User: Rubrerythrin, here from Halanaerobiales, shows a tyrosine on one of its helices, an aromatic ring with a polar hydroxyl at its tip. I'd like to learn what a 90-residue minibinder needs in order to sit against that surface. These are the sequences I'm starting from.
Target, rubrerythrin: MFTSRLKGIEALEMAKNIEKDGFEFYQEQADRVDDDLKKLFLKLANDEKDHYKRFEELKHDHKKKTGEEDDYVYEPEVSAYLRVLVESTIFPEKAIKSFNNLDSILNFAIQAEKDSILFYQELLKYNKGRTAEVLTRLIKEEKTHLLDLTKYKADLK
Starting binder: NALTPDELNENVRLLTAALRVVFDQNLDFFRALEEAGPRLIDRFIELVKEILRSPRLKTQADFERALDRAIPEVRREIAEQRAAEARRRN

A model of the two together, with the target as the first chain:
Amino acid sequence: MFTSRLKGIEALEMAKNIEKDGFEFYQEQADRVDDDLKKLFLKLANDEKDHYKRFEELKHDHKKKTGEEDDYVYEPEVSAYLRVLVESTIFPEKAIKSFNNLDSILNFAIQAEKDSILFYQELLKYNKGRTAEVLTRLIKEEKTHLLDLTKYKADLK
Amino acid sequence: NALTPDELNENVRLLTAALRVVFDQNLDFFRALEEAGPRLIDRFIELVKEILRSPRLKTQADFERALDRAIPEVRREIAEQRAAEARRRN
């Protein structure tokens, strides 16, 4: 029996879950950082919430368009690669049990933004149309997040 | 000992880069992995997660070599699964 390949709707679900995890991280850590970083984290949490909503809309539109047709599927090797990438690097089982200081929280946030950008860039290579347009916009927004975080880190020194 | 958050973040960065290289060099393996199904995909992910947590791997090349060593193990398991399935068809 054929195994399921990663479908377009499943890739959108992965992206949506990345945004949900980002929202939860920024919201949770906002109370553990100084006032200036708290303001930044709450802004980033709101942006992640908007991104989540955007992926929900894409997923809804995708489901509506393909309700009578086969879903878009990635090539087998790409499907496996994307599953391995997401499962191994973006959600590493939260191996970090607790953050002990501001620098650790900030460094984790910076890496999480880089990982999100990487994943969306890989998705972009295999998508067209509205999905590609949304991914392009979100990559730009995530790069702004990364810039804001790295600028804050630089100003601490 | 256990990795610090900074060490884990560096390992994620290096592993991510290594996965891209290994993928580009092993398209047949990743195709076979997908065709083998969720159990074998999860098996490879388990090995990759063990590599991620290594305190001894320092460079992207170290991670690439570790991934390259994991591939033959999973290829053998894929072949065993295929052989078992072929026997059931007969």

Advisor: The tyrosine is the target's Tyr81. Its neighbours include Glu77, Val78, Val84 and Leu85, and the site extends to Thr89, Ser104, Asn107 and Asp115, plus a loop at Ser4 and Arg5. The binder covers it with three helices. Everything here, poses and binding effects alike, comes from computation; nothing was measured. Each trial is compared with the working design, the best so far.

User: Begin with the binder's Leu19, in helix 1, and Leu27, in helix 2. Could you give me your verdict on Leu19→Asp + Leu27→Ile: a help, a hindrance, or neither for binding the target?

Advisor: Neither, really; predicted binding is about level, and the starting binder stays the working design. Leu19 packs against the target's Val84 and Leu85, while Asp19 only grazes Tyr81 and Lys114. Ile27 rests on Glu77, which Leu27 hardly meets. The pose also shifts: binder residues Leu8 and Val12 reach the target's Leu147, but Asp6 loses its hydrogen bond to Asn107. Perhaps the new contacts offset the lost ones.

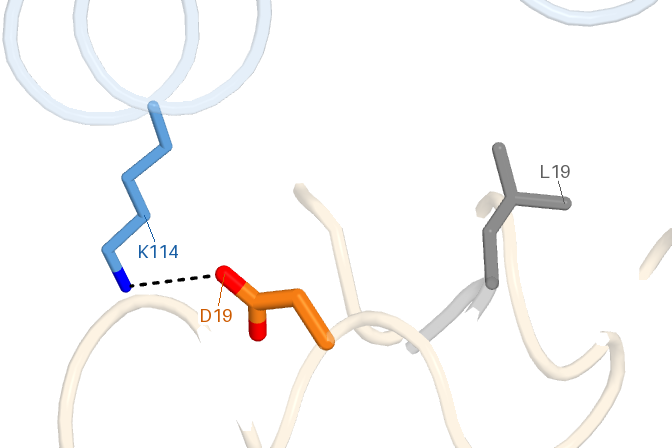
Close-up of Leu19→Asp near the target's Lys114, with the old binder laid onto the new pose: old side chain gray, new one orange, target blue. The close-ups each come from a single predicted structure, whose polar contacts are dashed; the text follows the consensus of the predictions, so the two can differ.

User: Next, Phe23, further along helix 1. Does the Phe23→Ala variant bind the target less well than the working design?

Advisor: Yes, far less well, by prediction, so Phe23 stays. Its ring packs on the target's Glu77, Val78 and Tyr81. With alanine the model settles on no trustworthy placement, so there are no new contacts to read. The likely reason is size: alanine's single methyl group can't fill the space of an aromatic ring.

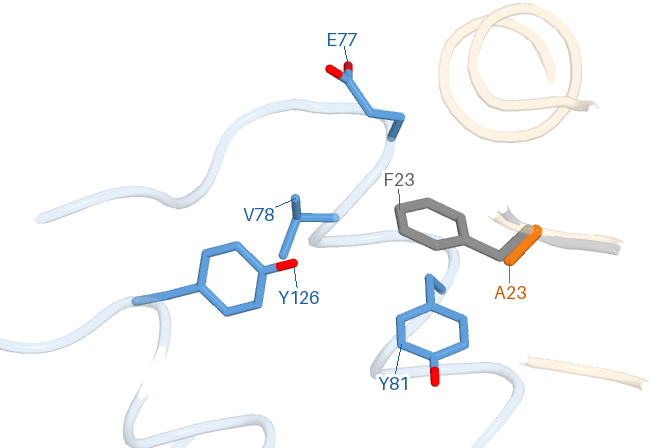
Close-up of Phe23→Ala by the target's Glu77, Val78, Tyr81 and Tyr126, with the variant laid onto the earlier design's pose.

User: Back to position 19, with a milder change. Does Leu19→Val reduce binding to the target?

Advisor: No, predicted binding holds, though without a gain, so leucine is kept. Leu19 packs on the target's Val84 and Leu85; Val19 packs on Tyr81 instead, and the binder's Lys49 picks up a contact with Ser88. Valine is smaller but still greasy, which may be why little is lost.

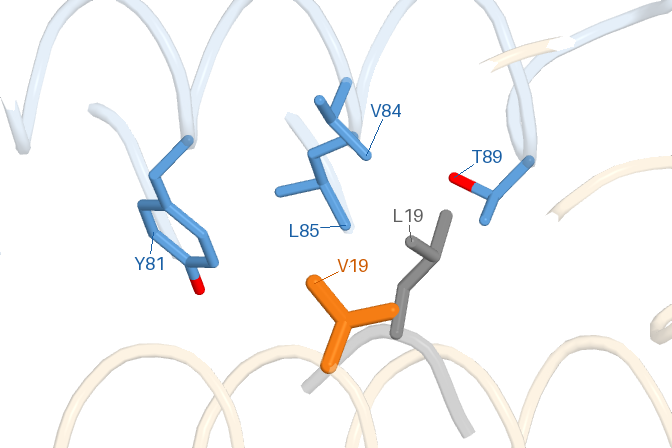
Close-up of Leu19→Val by the target's Tyr81, Val84, Leu85 and Thr89.

User: Now a pair: Val12 in helix 1 and Glu34 in helix 2. If we introduced Val12→Arg + Glu34→Asp, should we expect the binder to improve?

Advisor: Yes, a plain improvement is expected, and both mutations enter the working design. Val12 merely packs on the target's Thr89. Arg12 hydrogen-bonds to the backbone of Thr89 and forms a salt bridge with Asp115. Asp34 keeps Glu34's hydrogen bond to Ser79 and its packing on Arg5 and Pro76, but swaps a hydrogen bond to Arg5's backbone for one from its own backbone to Ser4. A positive charge facing Asp115 is a plausible source of the gain, though the pair was never separated.

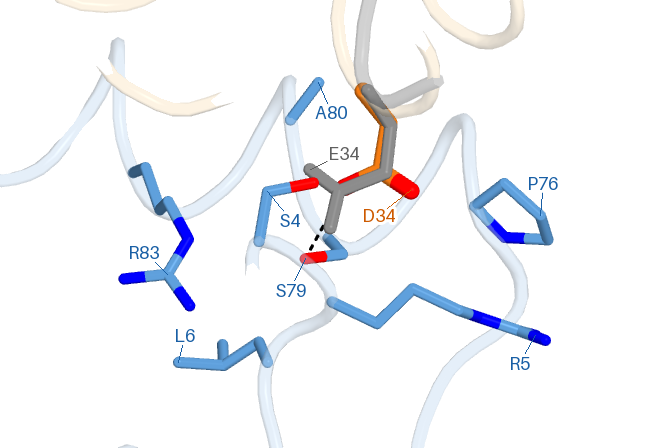
Close-up of Glu34→Asp by the target's Ser4, Arg5, Leu6, Pro76, Ser79, Ala80 and Arg83.

User: So Arg12 is now in place, and helix 2 has another arginine, Arg31. Tell me whether Arg12→Met + Arg31→Met leaves the binder binding the target better or worse than the working design.

Advisor: Worse, by a large predicted margin; both arginines stay. Arg12 has its salt bridge with the target's Asp115 and its bond to Thr89's backbone, and Arg31 pairs with Glu77 while packing on it and Pro76. The double variant has no dependable modelled pose. Methionine carries no charge, so it can't replace either salt bridge, but the trial doesn't show which loss matters more.

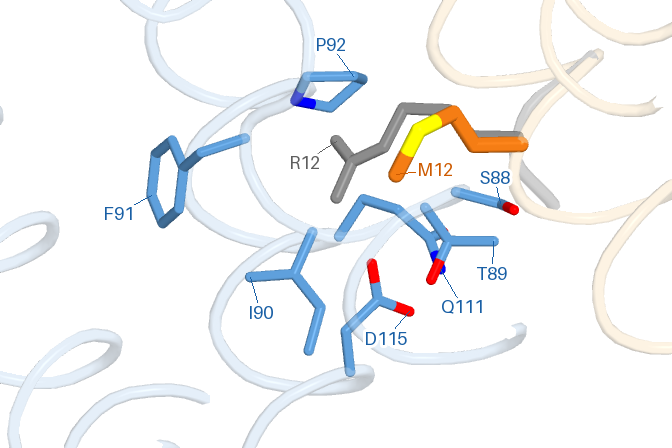
Close-up of Arg12→Met by the target's Ser88, Thr89, Ile90, Phe91, Pro92, Gln111 and Asp115, with the variant laid onto the earlier design's pose.

User: Helix 3 next, at Leu52 and Arg53. Could you give me a verdict on Leu52→Val + Arg53→Tyr: a help, a hindrance, or neither?

Advisor: Neither; binding is predicted to be about equal, and the original pair is kept. Both positions lie at the edge of the contact. Leu52 and Val52 alike just brush the target's Ser88, and Arg53 touches Pro92 as lightly as Tyr53 touches Pro92 and Glu93. Side chains with so little contact probably have little to lose.

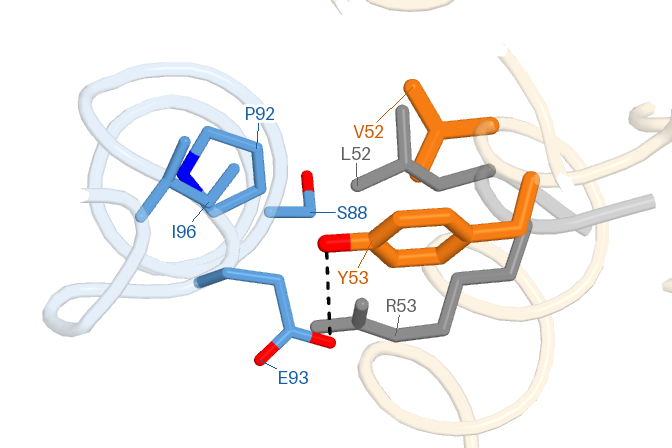
Close-up of Leu52→Val + Arg53→Tyr by the target's Ser88, Pro92, Glu93 and Ile96.

User: Keep position 53 and add Phe30, in helix 2. Does the Phe30→Ile + Arg53→Ile variant bind the target less well than the working design?

Advisor: Yes, much less well, by prediction, and neither mutation is adopted. Phe30 packs on the target's Glu77, Ala80 and Tyr81, whereas Arg53 has only its faint touch on Pro92. The variant's pose can't be trusted, so its contacts stay unknown. Isoleucine is greasy but has no aromatic ring, and losing that ring at position 30 is the likelier problem, though the two weren't tested apart.

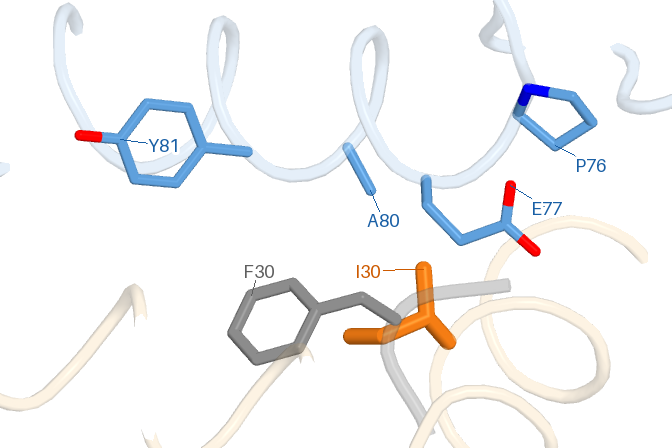
Close-up of Phe30→Ile by the target's Pro76, Glu77, Ala80 and Tyr81.

User: Let me return to an earlier mutation, this time alone and in the newer working design. Does Leu19→Asp reduce binding to the target?

Advisor: Yes, it reduces predicted binding greatly, so Leu19 remains. Leu19 packs on the target's Val84; Asp19 only skims Tyr81, and the binder adopts a different pose. A charged side chain is a poor partner for greasy Val84. That can't be the whole story, because the same mutation was neutral in the starting binder alongside Leu27→Ile, and the contacts don't say whether the partner or the background makes the difference.

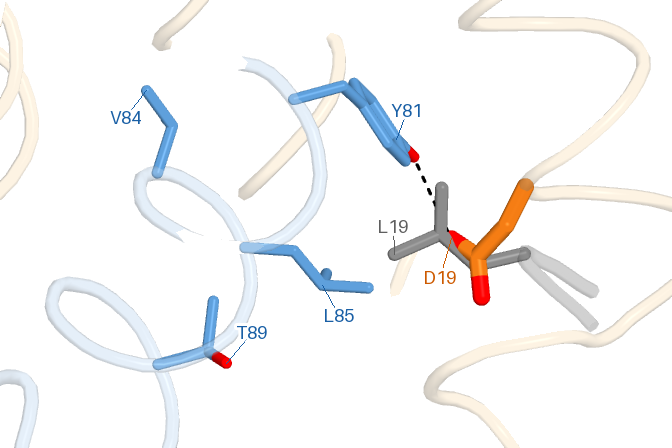
Close-up of Leu19→Asp by the target's Tyr81, Val84, Leu85 and Thr89.

User: And a larger side chain there, combined with a change at Ile45 in helix 3? If we introduced Leu19→Tyr + Ile45→Thr, should we expect the binder to improve?

Advisor: No, expect a steep decline; both original residues stay. Leu19 and Ile45 both pack on the target's Val84, and Ile45 also meets Glu87. No reliable pose emerges for the variant. Tyrosine is bulkier than leucine and threonine more polar than isoleucine, so either could disturb this greasy patch, and the trial can't say which does.

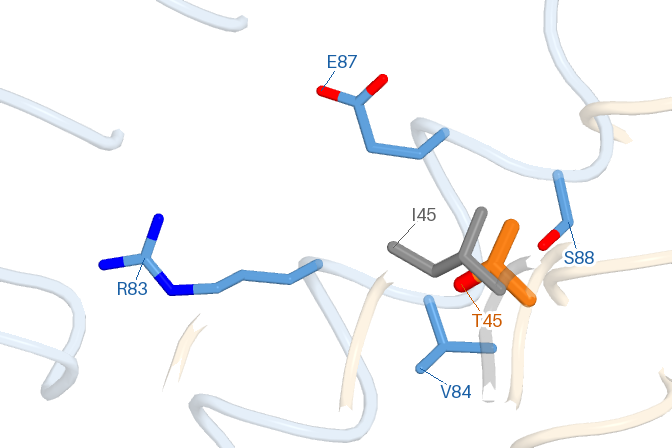
Close-up of Ile45→Thr by the target's Arg83, Val84, Glu87 and Ser88, with the variant laid onto the earlier design's pose.

User: Position 23 again, now with Pro38 in helix 3. Tell me whether Phe23→Tyr + Pro38→Glu leaves the binder better or worse than the working design.

Advisor: Better, by a plain predicted margin, and both mutations are carried forward. Tyr23 still packs on the target's Glu77 and Tyr81, though it gives up Val78. Glu38 only skims Ser4, where Pro38 had packed. Elsewhere, Arg12 gains Phe108 and Leu19 regains Leu85. Tyrosine keeps the aromatic ring, which fits the heavy loss seen with alanine, but the gain belongs to the pair.

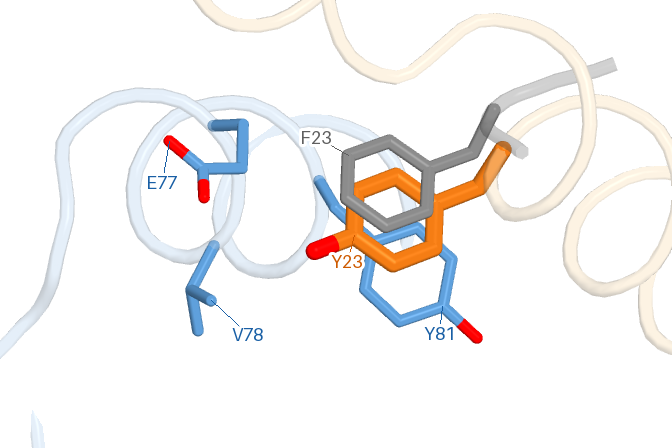
Close-up of Phe23→Tyr by the target's Glu77, Val78 and Tyr81.

User: Asp34 came in earlier. Could you give me your verdict on Asp34→Pro + Arg53→Phe: a help, a hindrance, or neither?

Advisor: A hindrance, a plain one in the predictions, so Asp34 and Arg53 stay. Asp34 hydrogen-bonds with the target's Thr3, Ser4 and Ser79 and with Arg5's backbone. Pro34 only packs, on Ser4, Pro76 and Ala80. Phe53 does gain packing on Pro92, and Glu38 a salt bridge with Arg83. Proline's side chain can't form hydrogen bonds, which probably costs more than those contacts return.

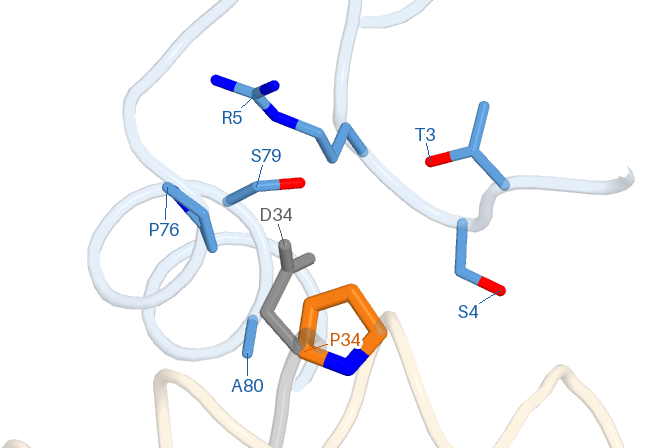
Close-up of Asp34→Pro by the target's Thr3, Ser4, Arg5, Pro76, Ser79 and Ala80.

User: Positions 19 and 27 together once more. Does the Leu19→Phe + Leu27→Glu variant bind the target less well than the working design?

Advisor: Yes, far less well, by prediction; both leucines stay. Leu19 now packs on the target's Tyr81, Val84 and Leu85, while Leu27 barely meets Glu77. The model finds no convincing pose for the variant. Glu27 would put a negative charge near Glu77, a possible cause, but the bulkier Phe19 could equally be to blame.

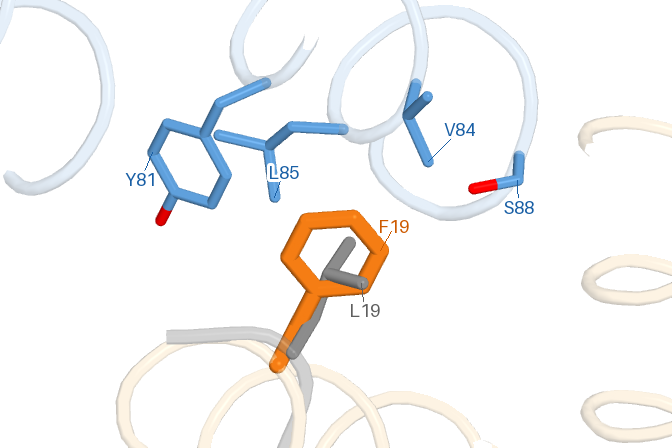
Close-up of Leu19→Phe by the target's Tyr81, Val84, Leu85 and Ser88, with the variant laid onto the earlier design's pose.

User: Now Asn9, near the start of helix 1. Does Asn9→Thr reduce binding to the target?

Advisor: No, it plainly increases predicted binding, and Thr9 joins the working design. Asn9 hydrogen-bonds to the backbone of the target's Asn107 and packs on Phe108. Thr9 gives up that bond and packs on Asn107 and Gln111. Nearby, Asp6 gains a hydrogen bond to Asn107 and Pro5 packs on Ile96, while Arg12 lets go of Phe108. These exchanges don't clearly explain the gain.

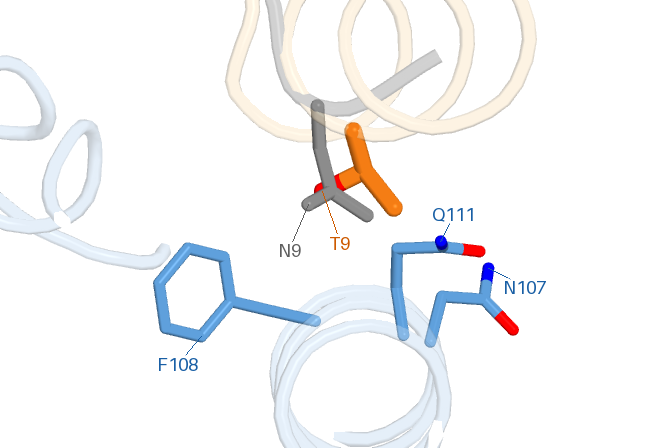
Close-up of Asn9→Thr by the target's Asn107, Phe108 and Gln111.

User: That brings in its neighbour, Asp6. If we introduced Asp6→Glu, should we expect the binder to improve?

Advisor: No, expect a large decline, so Asp6 stays. It hydrogen-bonds to the target's Ser104 and Asn107 and packs on Ser104. Glu6 keeps the Ser104 contacts but loses Asn107. The charge is unchanged, so glutamate's extra length is the likely culprit, though one lost hydrogen bond seems a small cause for so big a drop.

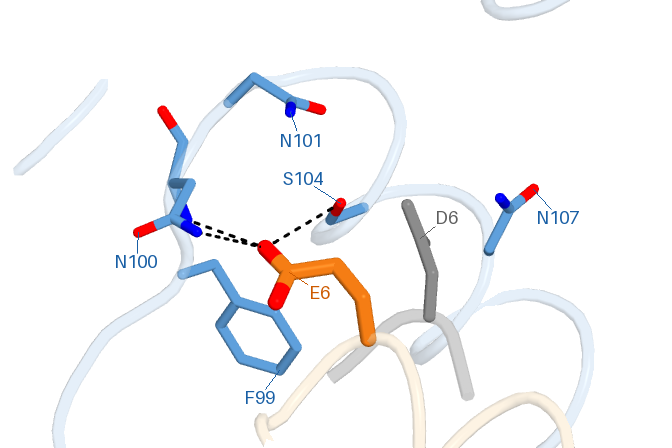
Close-up of Asp6→Glu by the target's Phe99, Asn100, Asn101, Ser104 and Asn107.

User: And Phe30 on its own? Tell me whether Phe30→Asp leaves the binder better or worse than the working design.

Advisor: Worse, again by a large predicted margin, and Phe30 stays. Its packing on the target's Glu77, Ala80 and Tyr81 disappears; Asp30 makes no lasting contact, and the binder sits differently. A small, negatively charged side chain is a poor substitute for a greasy ring, particularly near Glu77.

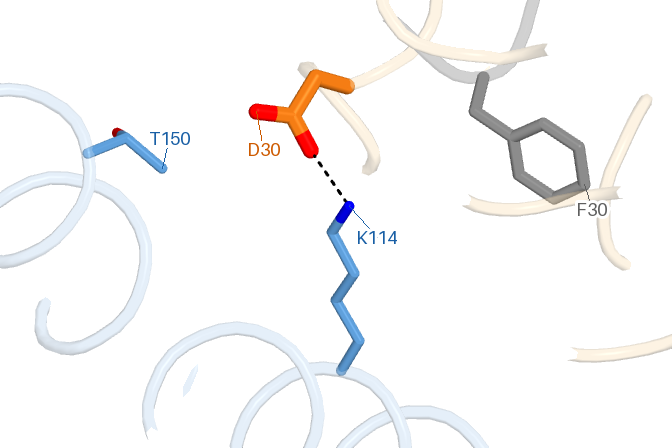
Close-up of Phe30→Asp by the target's Lys114 and Thr150, with the old binder laid onto the new pose.

User: Where does that leave the working design?

Advisor: The best design carries Asn9→Thr, Val12→Arg, Phe23→Tyr, Glu34→Asp and Pro38→Glu, and it is predicted to bind far better than the starting binder.
Final binder: NALTPDELTENRRLLTAALRVVYDQNLDFFRALDEAGERLIDRFIELVKEILRSPRLKTQADFERALDRAIPEVRREIAEQRAAEARRRN

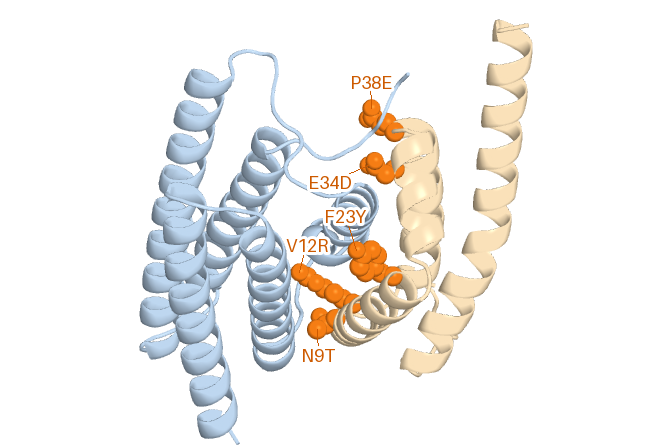
The whole final complex, target pale blue and binder pale orange, with the side chains that differ from the start as orange spheres.

User: So what does this target want from a binder?

Advisor: The predictions favor aromatic rings at binder positions 23 and 30, against the target's Glu77 and Tyr81. Alanine at 23 and aspartate at 30 each cost a great deal alone. At 19, facing Val84, they favor a modest greasy side chain: leucine or valine serves, the larger rings failed only in company, and aspartate's effect depended on the setting. Isoleucine at 45 suits the same patch, though its replacement was tested only in a pair.

Around that core, they favor charge and hydrogen bonding matched to the target: arginine at 12 for Asp115, arginine at 31 for Glu77, and aspartate at 34 for Ser4, Arg5 and Ser79. Those three rest on paired mutations, so their separate shares are uncertain. Aspartate at 6, for Ser104 and Asn107, is better supported, since lengthening it alone was costly. Threonine at 9 also helped alone, for reasons the contacts leave open.

What to avoid, then, is shrinking or charging the aromatic positions, stripping charge from the arginines, and putting proline at 34. Positions 52 and 53, at the rim, seem to matter little.